# Side-chain swaps in a nanobody against Coil containing protein

Target, Coil containing protein: MEILSEEVLKRLELAEICKIRKALNKFIARLRREFRKYQCNKVDEKYYKKHLWYSTVVDQHINHKLRHSA

Starting nanobody, numbered sequentially along the chain: QVQLQESGGGLVQPGGSLRLSCAASGSTISGLLMGWYRQDPGKGRELVALITPNGFTMYAGSVKGRFTISRDNAKNTVYLEMSSLKPEDTAVYYCNAVVFSLSGDDEDFWGQGTQVTVSS

Folding the sequences together gives this model.
């Protein structure tokens, strides 16, 4: 899944970034199933870990927008 | 750069418990994905547990229900609480920290390892 830049995440409206969060959750669930099923190599493991981390960044942007929405 | 120091390994009997600690220095761990890995002699490192910056955890199937990963960002430390230990848990346990970025310049940091031996 595409990992958006800091600048793009800052510009998105709350509704838009929430759609990304939903899509990201579904993608992570699929990655988790594939990772456990195939015993992936370190490259595939790092890809899964990167998306777990990315979801925390997306959550931080959502929380910031909720605190500062007009 | 993050420096990691594991401690808490040792010799225990089957069914015993241990608590591993990973003390970090040089940088805060609060934004980092942290993990524990283990390695048998002559084999590759296998993932044991992960914890995200916001506390989401994942475990290898072989340890689920017996091991617990946790983080204490105020102490800059990650833990692995191990219970119901089995001989097959015998390994060197390594702490891992990953500094991810949105730009893709990601960097892994590893500790030196702590030996866990489960034997009667």
């Amino acid at each position: 899944m595409e990992i958006l830049s800091e600048e793009v995440l800052k510009r998105l409206e709350l509704a838009e970034i929430c759609k990304i969060r939903k899509a990201l959750n579904k993608f992570i669930a699929r990655l988790r199933r594939e990772f456990r099923k195939y015993q992936c190599n370190k490259v595939d493991e790092k890809y899964y870990k990167k998306h777990l981390w990315y979801s925390t960044v997306v959550d931080q942007h959502i929380n910031h927008k909720l605190r500062h929405s007009a | 750069q993050v420096q990691l120091q594991e401690s808490g390994g040792g010799l225990v009997q089957p069914g015993g418990s241990l608590r591993l600690s990973c003390a970090a220095s040089g940088s805060t761990i609060s934004g980092l994905l942290m993990g524990w890995y283990r390695q048998d002699p002559g084999k590759g490192r296998e993932l044991v547990a992960l914890i995200t910056p916001n506390g989401f955890t994942m475990y290898a199937g072989s340890v689920k229900g017996r091991f617990t990963i946790s983080r204490d960002n105020a102490k800059n430390t990650v833990y692995l609480e191990m219970s119901s230990l089995k001989p097959e848990d015998t390994a060197v346990y390594y702490c891992n920290a990953v500094v991810f970025s949105l730009s893709g310049d990601d960097e892994d940091f590893w500790g030196q390892g702590t030996q866990v031996t489960v034997s009667s």

Every structure described here, and every gain, loss or lack of change in binding, was computed rather than measured.

## 1. N96K

Asn96, in the binder's CDR3, hydrogen-bonded to target Lys49. Swapping it for lysine was predicted to weaken binding greatly. The variant could not be placed reliably on the target, plausibly because a hydrogen-bond partner of Lys49 had become a repelling positive charge.

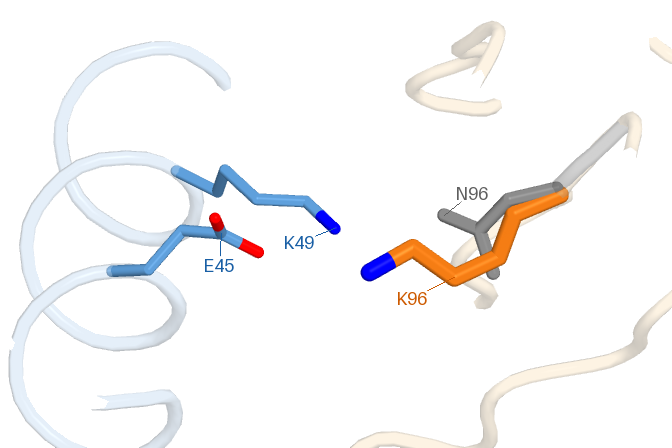
N96K overlaid on the earlier pose, with the old side chain gray, the new one orange and target Glu45 and Lys49 blue. These views use one predicted model apiece and draw its polar contacts as dashes; some don't hold up in repeat predictions, and the text doesn't count them.

## 2. L50I/P53L/D108Y

In CDR2, Leu50 lay against target Lys49, and Pro53 against target Trp53 and Thr56. CDR3's Asp108 formed a salt bridge with target Lys46. Computed binding went down sharply. No dependable complex emerged; losing proline's rigidity or the charge pair may have contributed.

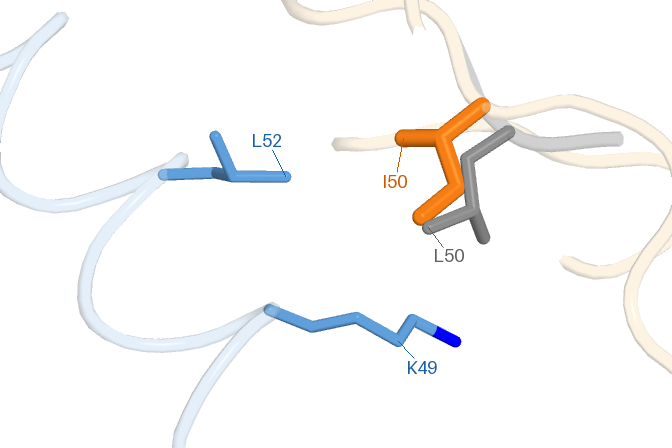
L50I beside target Lys49 and Leu52.

## 3. L50R/F100D/D106R

Binder Leu50 touched target Lys49. In CDR3, Phe100 rested against target Lys46, Lys49, Lys50 and Trp53, while Asp106 paired with target Lys50. The combination was predicted to be highly deleterious. Its binding geometry was uncertain, but adding arginines near lysines while removing an aromatic ring probably suited this surface poorly.

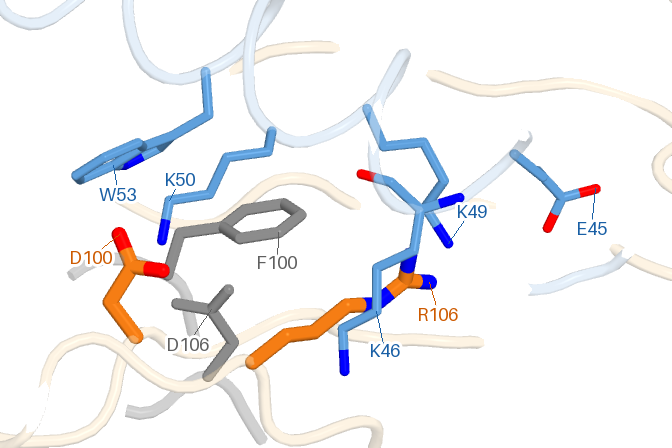
F100D and D106R overlaid on the earlier pose, near target Lys46, Lys49, Lys50 and Trp53.

## 4. T28S

Thr28 in CDR1 had no lasting contact with the target. The swap was predicted to be neutral. Serine made none either, and the starting design remained the current lead.

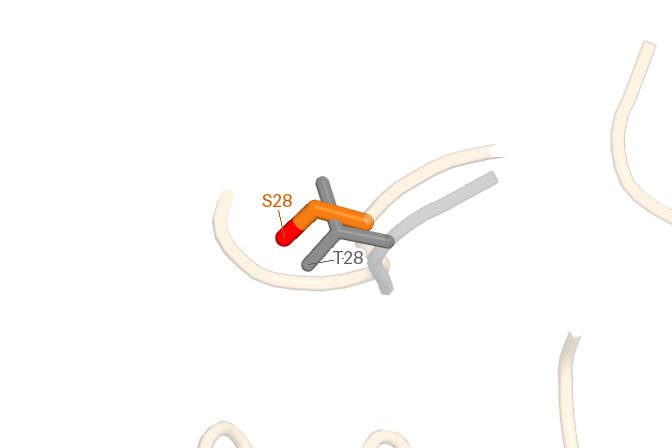
T28S, with no target residue near enough to draw.

## 5. F100W/S101Q/L102Y

In CDR3, Phe100 met the target's lysine cluster and Trp53, Ser101 made a backbone hydrogen bond to target Lys50, and Leu102 touched target Glu6, Trp53, Tyr54 and Val57. The modelled interface deteriorated severely. No trustworthy placement was found, perhaps because the enlarged side chains crowded the loop.

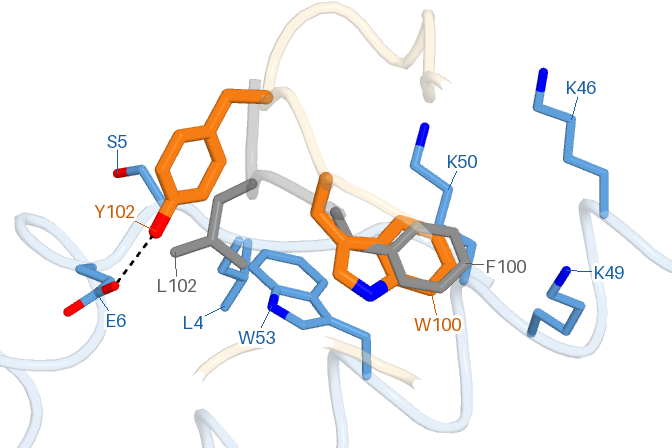
F100W and L102Y with target Glu6, Lys49, Lys50 and Trp53.

## 6. T52A/F56L/Y59Q

In CDR2, Thr52 grazed target Leu52 and Thr56, Phe56 leaned on target Leu52, and Tyr59 brushed target Arg36. Together the swaps were predicted to strengthen binding, and this variant became the current lead.

Binder Ala52 and Leu56 both sat against target Leu52. Binder Leu33 gained contacts with target Leu52 and Trp53, and framework Leu47 with target Glu45, although binder Asp106 lost its packing against target Lys50. Smaller side chains may have let the surfaces settle closer, but no single swap can be credited.

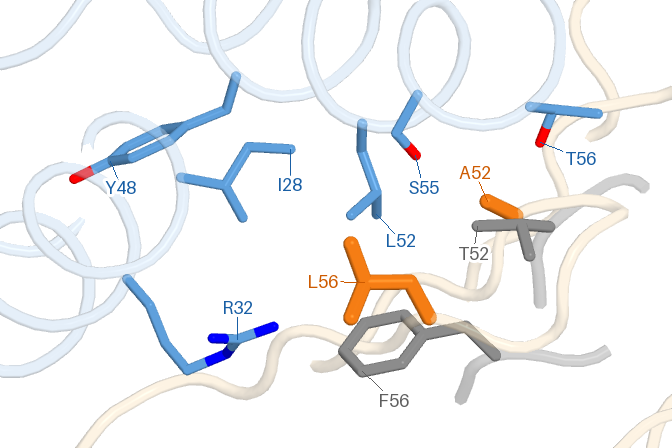
T52A and F56L with target Tyr48, Leu52 and Thr56.

## 7. L102I

Leu102 in CDR3 reached target Glu6, Trp53, Tyr54 and Val57. With isoleucine there, computed binding went down relative to the current lead. The new residue held no steady contact, and binder Leu33 lost touch with target Trp53. As the two side chains are isomers, shape probably mattered: isoleucine branches closer to the backbone.

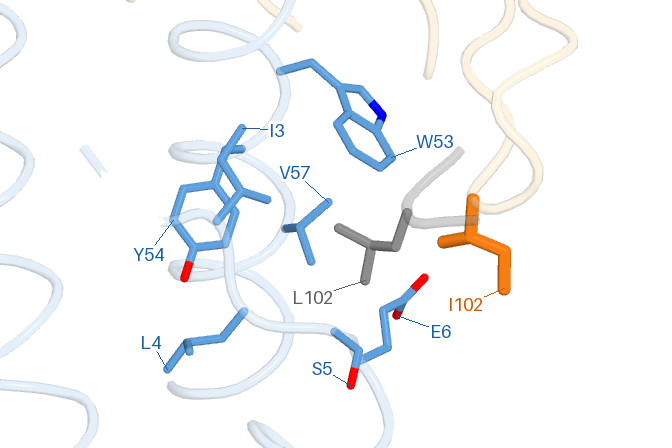
L102I with target Glu6, Trp53, Tyr54 and Val57.

## 8. L102V

The same binder leucine, lying against target Trp53 and Tyr54, became valine. This was predicted to weaken binding. Valine did not engage the patch, and the backbone hydrogen bond from binder Ser101 to target Lys50 disappeared. A few contacts formed elsewhere, but early branching again seemed a poor fit.

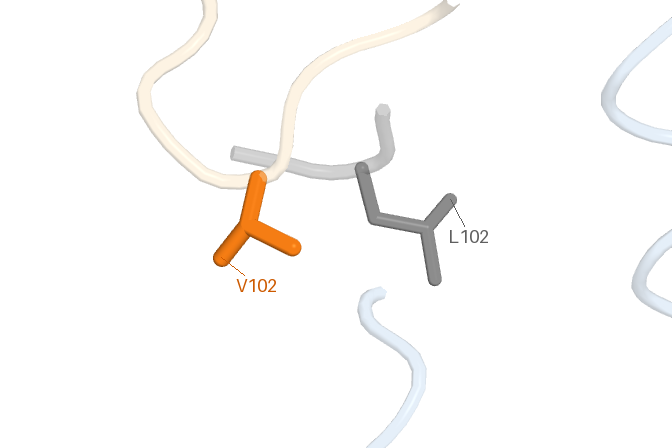
L102V, with the earlier binder overlaid on the new pose and no target residue in range.

## 9. D108E

In the current lead, CDR3's Asp108 formed its salt bridge with target Lys49. Glutamate was predicted to be beneficial and was carried forward. It kept the same partner, so the contacts alone do not explain the gain; its extra methylene may have let the charges meet with less strain.

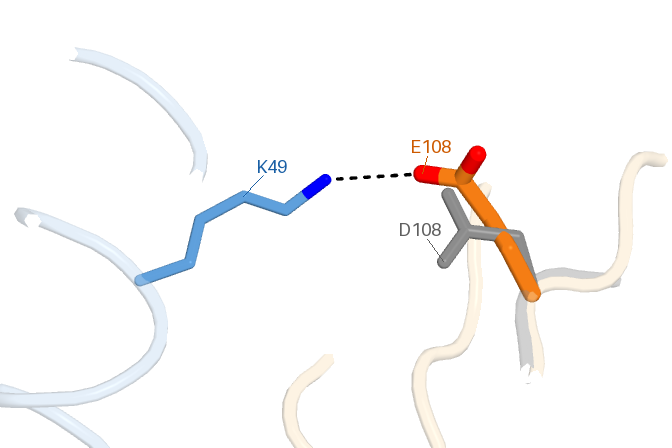
D108E beside target Lys49.

## 10. L50E/Q59L/F100Y

Binder Leu50 touched target Lys49 and Leu52, binder Gln59 skimmed target Phe35 and Arg36, and binder Phe100 met target Lys49, Lys50 and Trp53. The modelled interface deteriorated markedly. Tyrosine kept the ring's contacts, but the new leucine had none and the glutamate retained only target Leu52. Burying a charge beside that hydrophobic residue was possibly costly.

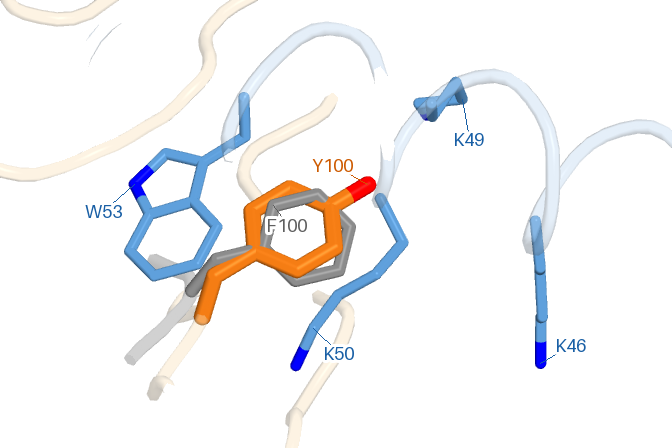
F100Y with target Lys46, Lys49, Lys50 and Trp53.

## 11. F100Y/S101P/L102M

This CDR3 stretch covered target Glu6, Lys49, Lys50, Trp53 and Tyr54, with binder Ser101 supplying a backbone hydrogen bond. The swaps were predicted to be deleterious. That bond vanished, tyrosine lost target Lys49, and methionine only grazed target Glu6. Proline, which lacks a backbone NH and restricts loop shape, may have been partly responsible.

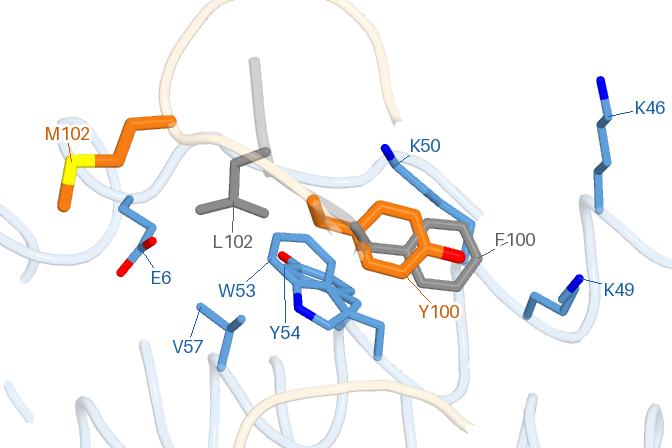
F100Y and L102M with target Glu6, Lys50, Trp53 and Tyr54.

## 12. G31P/L56V/T57L

Gly31 in CDR1 brushed target Trp53. In CDR2, Leu56 touched target Leu52, and Thr57 bonded through its backbone to target Arg32. Computed binding stayed about level, leaving the current lead unchanged. Proline remained peripheral, valine shifted to target Ile28, and the backbone bond survived, presumably because it needed no particular side chain.

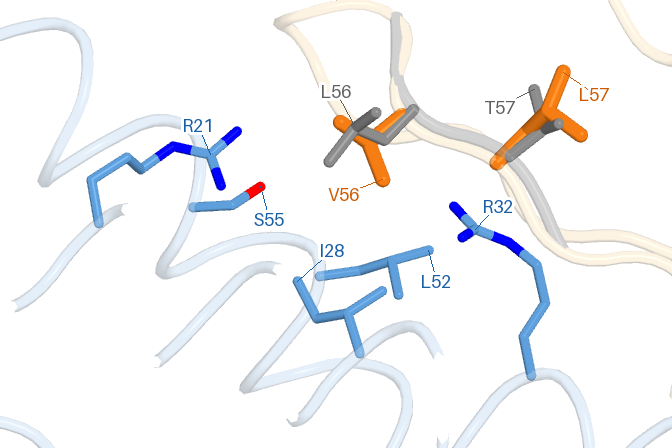
L56V and T57L with target Ile28, Arg32 and Leu52.

## 13. T28S

Binder Thr28, still without a stable target contact, was swapped again, now in the current lead. The modelled interface was essentially unchanged. Serine also stayed unengaged, which likely explains the indifference, and it was not retained.

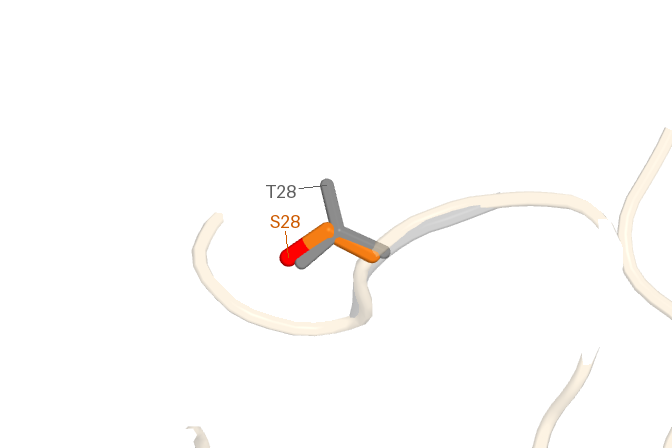
T28S, with no target residue close enough to show.

## 14. L33M/L56P/G104Y

Leu33 in CDR1 nestled against target Lys49, Leu52 and Trp53, binder Leu56 met target Leu52, and CDR3's Gly104 skimmed target Lys50. The variant was predicted to weaken binding substantially. Methionine and proline kept their partners, while tyrosine found none. Binder Asn54 lost hydrogen bonds to target Ser55 and Thr56, suggesting a distorted CDR2.

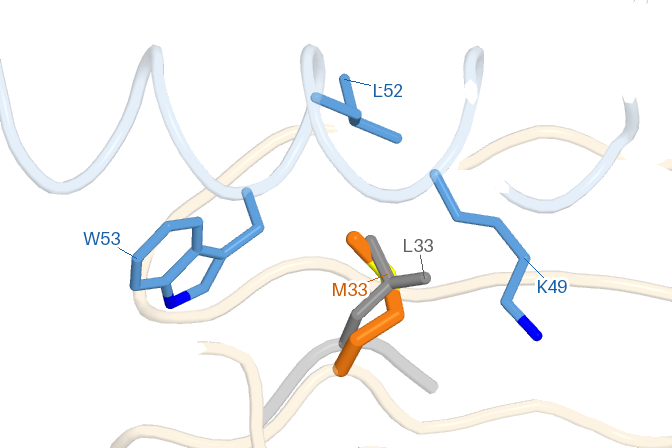
L33M with target Lys49, Leu52 and Trp53.

## 15. G104I

Binder Gly104, lightly touching target Lys50, was changed alone. Computed binding went down. Isoleucine made no lasting contact, and binder Asp106 lost its salt bridge to target Lys50. Glycine probably permitted a loop shape that bulky residues could not easily adopt.

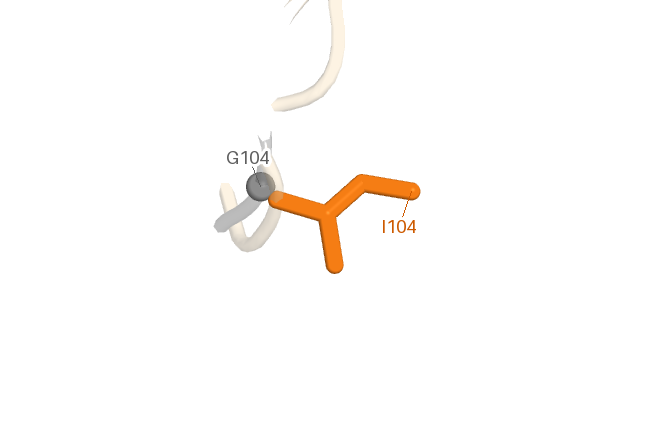
G104I, with no target residue within drawing range.

## 16. L33E/P53Y/D106E

Binder Leu33 and Pro53 together covered target Lys49, Leu52, Trp53 and Thr56, while binder Asp106 bridged target Lys46 and Lys50. These swaps were predicted to be strongly deleterious. The complex could not be modelled with confidence; charge and extra bulk near target Trp53 may have disrupted close hydrophobic packing.

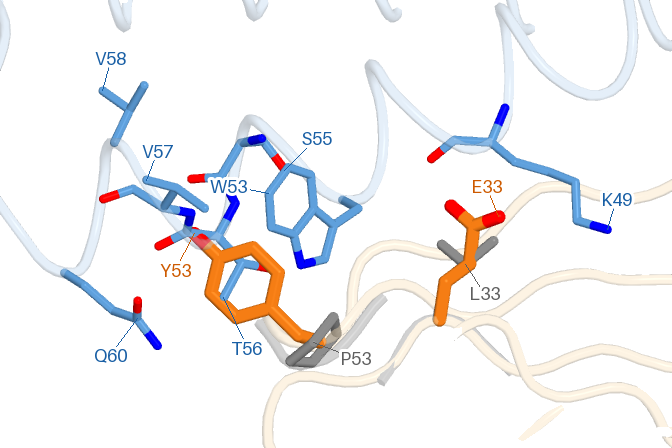
L33E and P53Y overlaid on the earlier pose, near target Lys49, Trp53 and Thr56.

## 17. G31D/L33H/L56F

Binder Gly31 lay at the edge of target Trp53, binder Leu33 touched target Lys49, Leu52 and Trp53, and binder Leu56 also met target Leu52. Computed binding went down steeply.

Aspartate made no steady contact, while phenylalanine added target Arg32 and Tyr48. Histidine bonded to the backbone of target Lys49 but left target Leu52, and binder Leu50 and Pro53 lost packing too. The added contacts apparently could not offset a loosened hydrophobic centre.

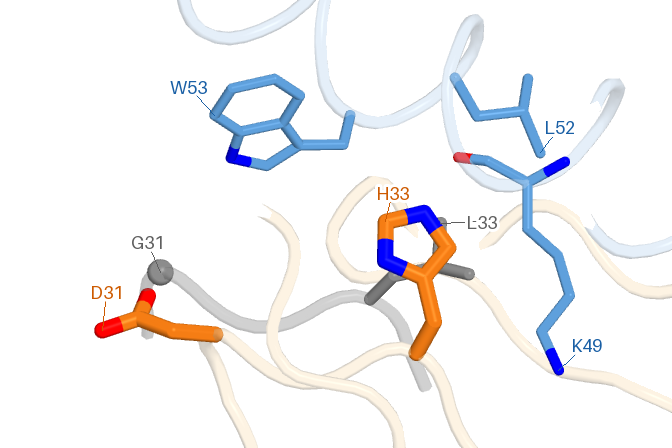
G31D and L33H with target Lys49, Leu52 and Trp53.

## 18. L50M/V99R/S103T

Binder Leu50 lay against target Lys49 and Leu52, whereas CDR3's Val99 and Thr-bound position Ser103 had no stable target partners. The modelled interface improved, making this the current lead. Methionine kept both contacts and added target Phe35 and Tyr48, and framework Leu47 gained target Lys49. The other new residues stayed unengaged. Methionine's flexible reach is a plausible explanation, though it was never tested alone.

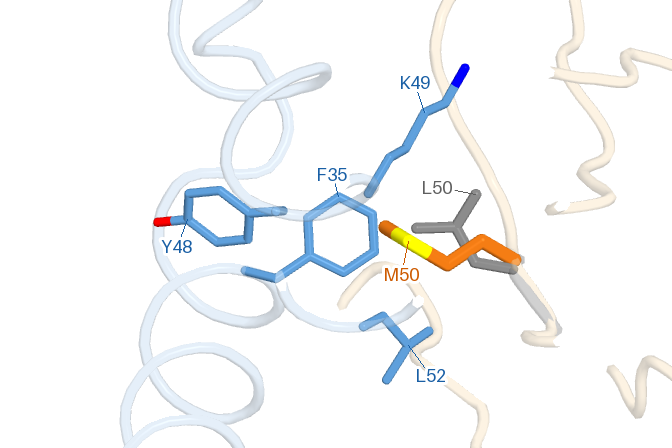
L50M with target Phe35, Tyr48, Lys49 and Leu52.

## 19. Q59Y

Binder Gln59, in glancing contact with target Phe35 and Arg36, reverted to tyrosine. The swap was predicted to be neutral and was not kept. Tyrosine was equally peripheral, although binder Glu46 gained a hydrogen bond to target Gln39. This suggests that Y59Q contributed little in variant 6.

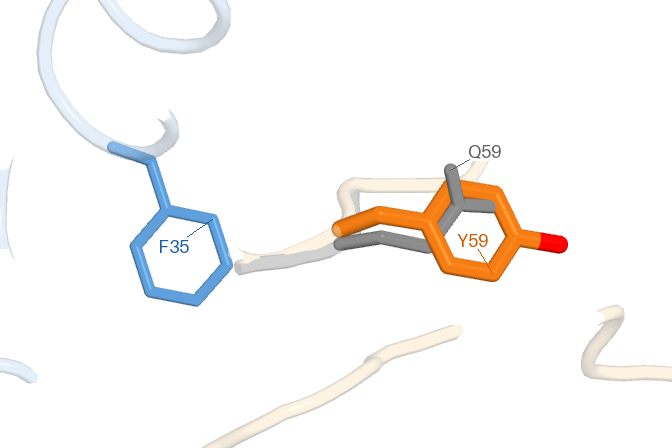
Q59Y beside target Phe35.

## The final design and what the predictions favor

Variant 18 was best overall, carrying L50M/T52A/F56L/Y59Q/V99R/S103T/D108E. Its predicted binding was far stronger than the starting design's, with a confidently modelled interface.

Final sequence: QVQLQESGGGLVQPGGSLRLSCAASGSTISGLLMGWYRQDPGKGRELVAMIAPNGLTMQAGSVKGRFTISRDNAKNTVYLEMSSLKPEDTAVYYCNAVRFSLTGDDEEFWGQGTQVTVSS

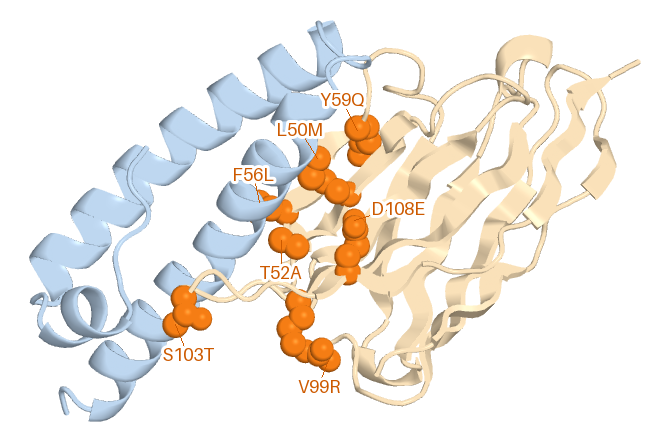
The final complex, with the target pale blue, the binder pale orange and side chains changed from the start as orange spheres.

The predictions favor a snug nonpolar surface over target Phe35, Tyr48, Leu52 and Trp53, supplied by binder Leu33, Leu47, Met50, Ala52, Pro53, Leu56 and Met58. In CDR3, they favor Phe100 against the target's lysines and Trp53, and leucine over isoleucine or valine at 102.

Target Lys46, Lys49 and Lys50 appear to want acids and hydrogen-bond acceptors: binder Asp106, Tyr37, Asn96 and, at 108, glutamate over aspartate. Binder Asn54 and the backbone at 57 and 101 add further hydrogen bonds, while positions 28 and 59 seem tolerant.

Single swaps argue against lysine at binder position 96 and bulk at 104. Less certainly, since the evidence came from combined swaps, the predictions disfavor charge at 50, polar residues at 33, larger residues at 53 and proline at 56 or 101.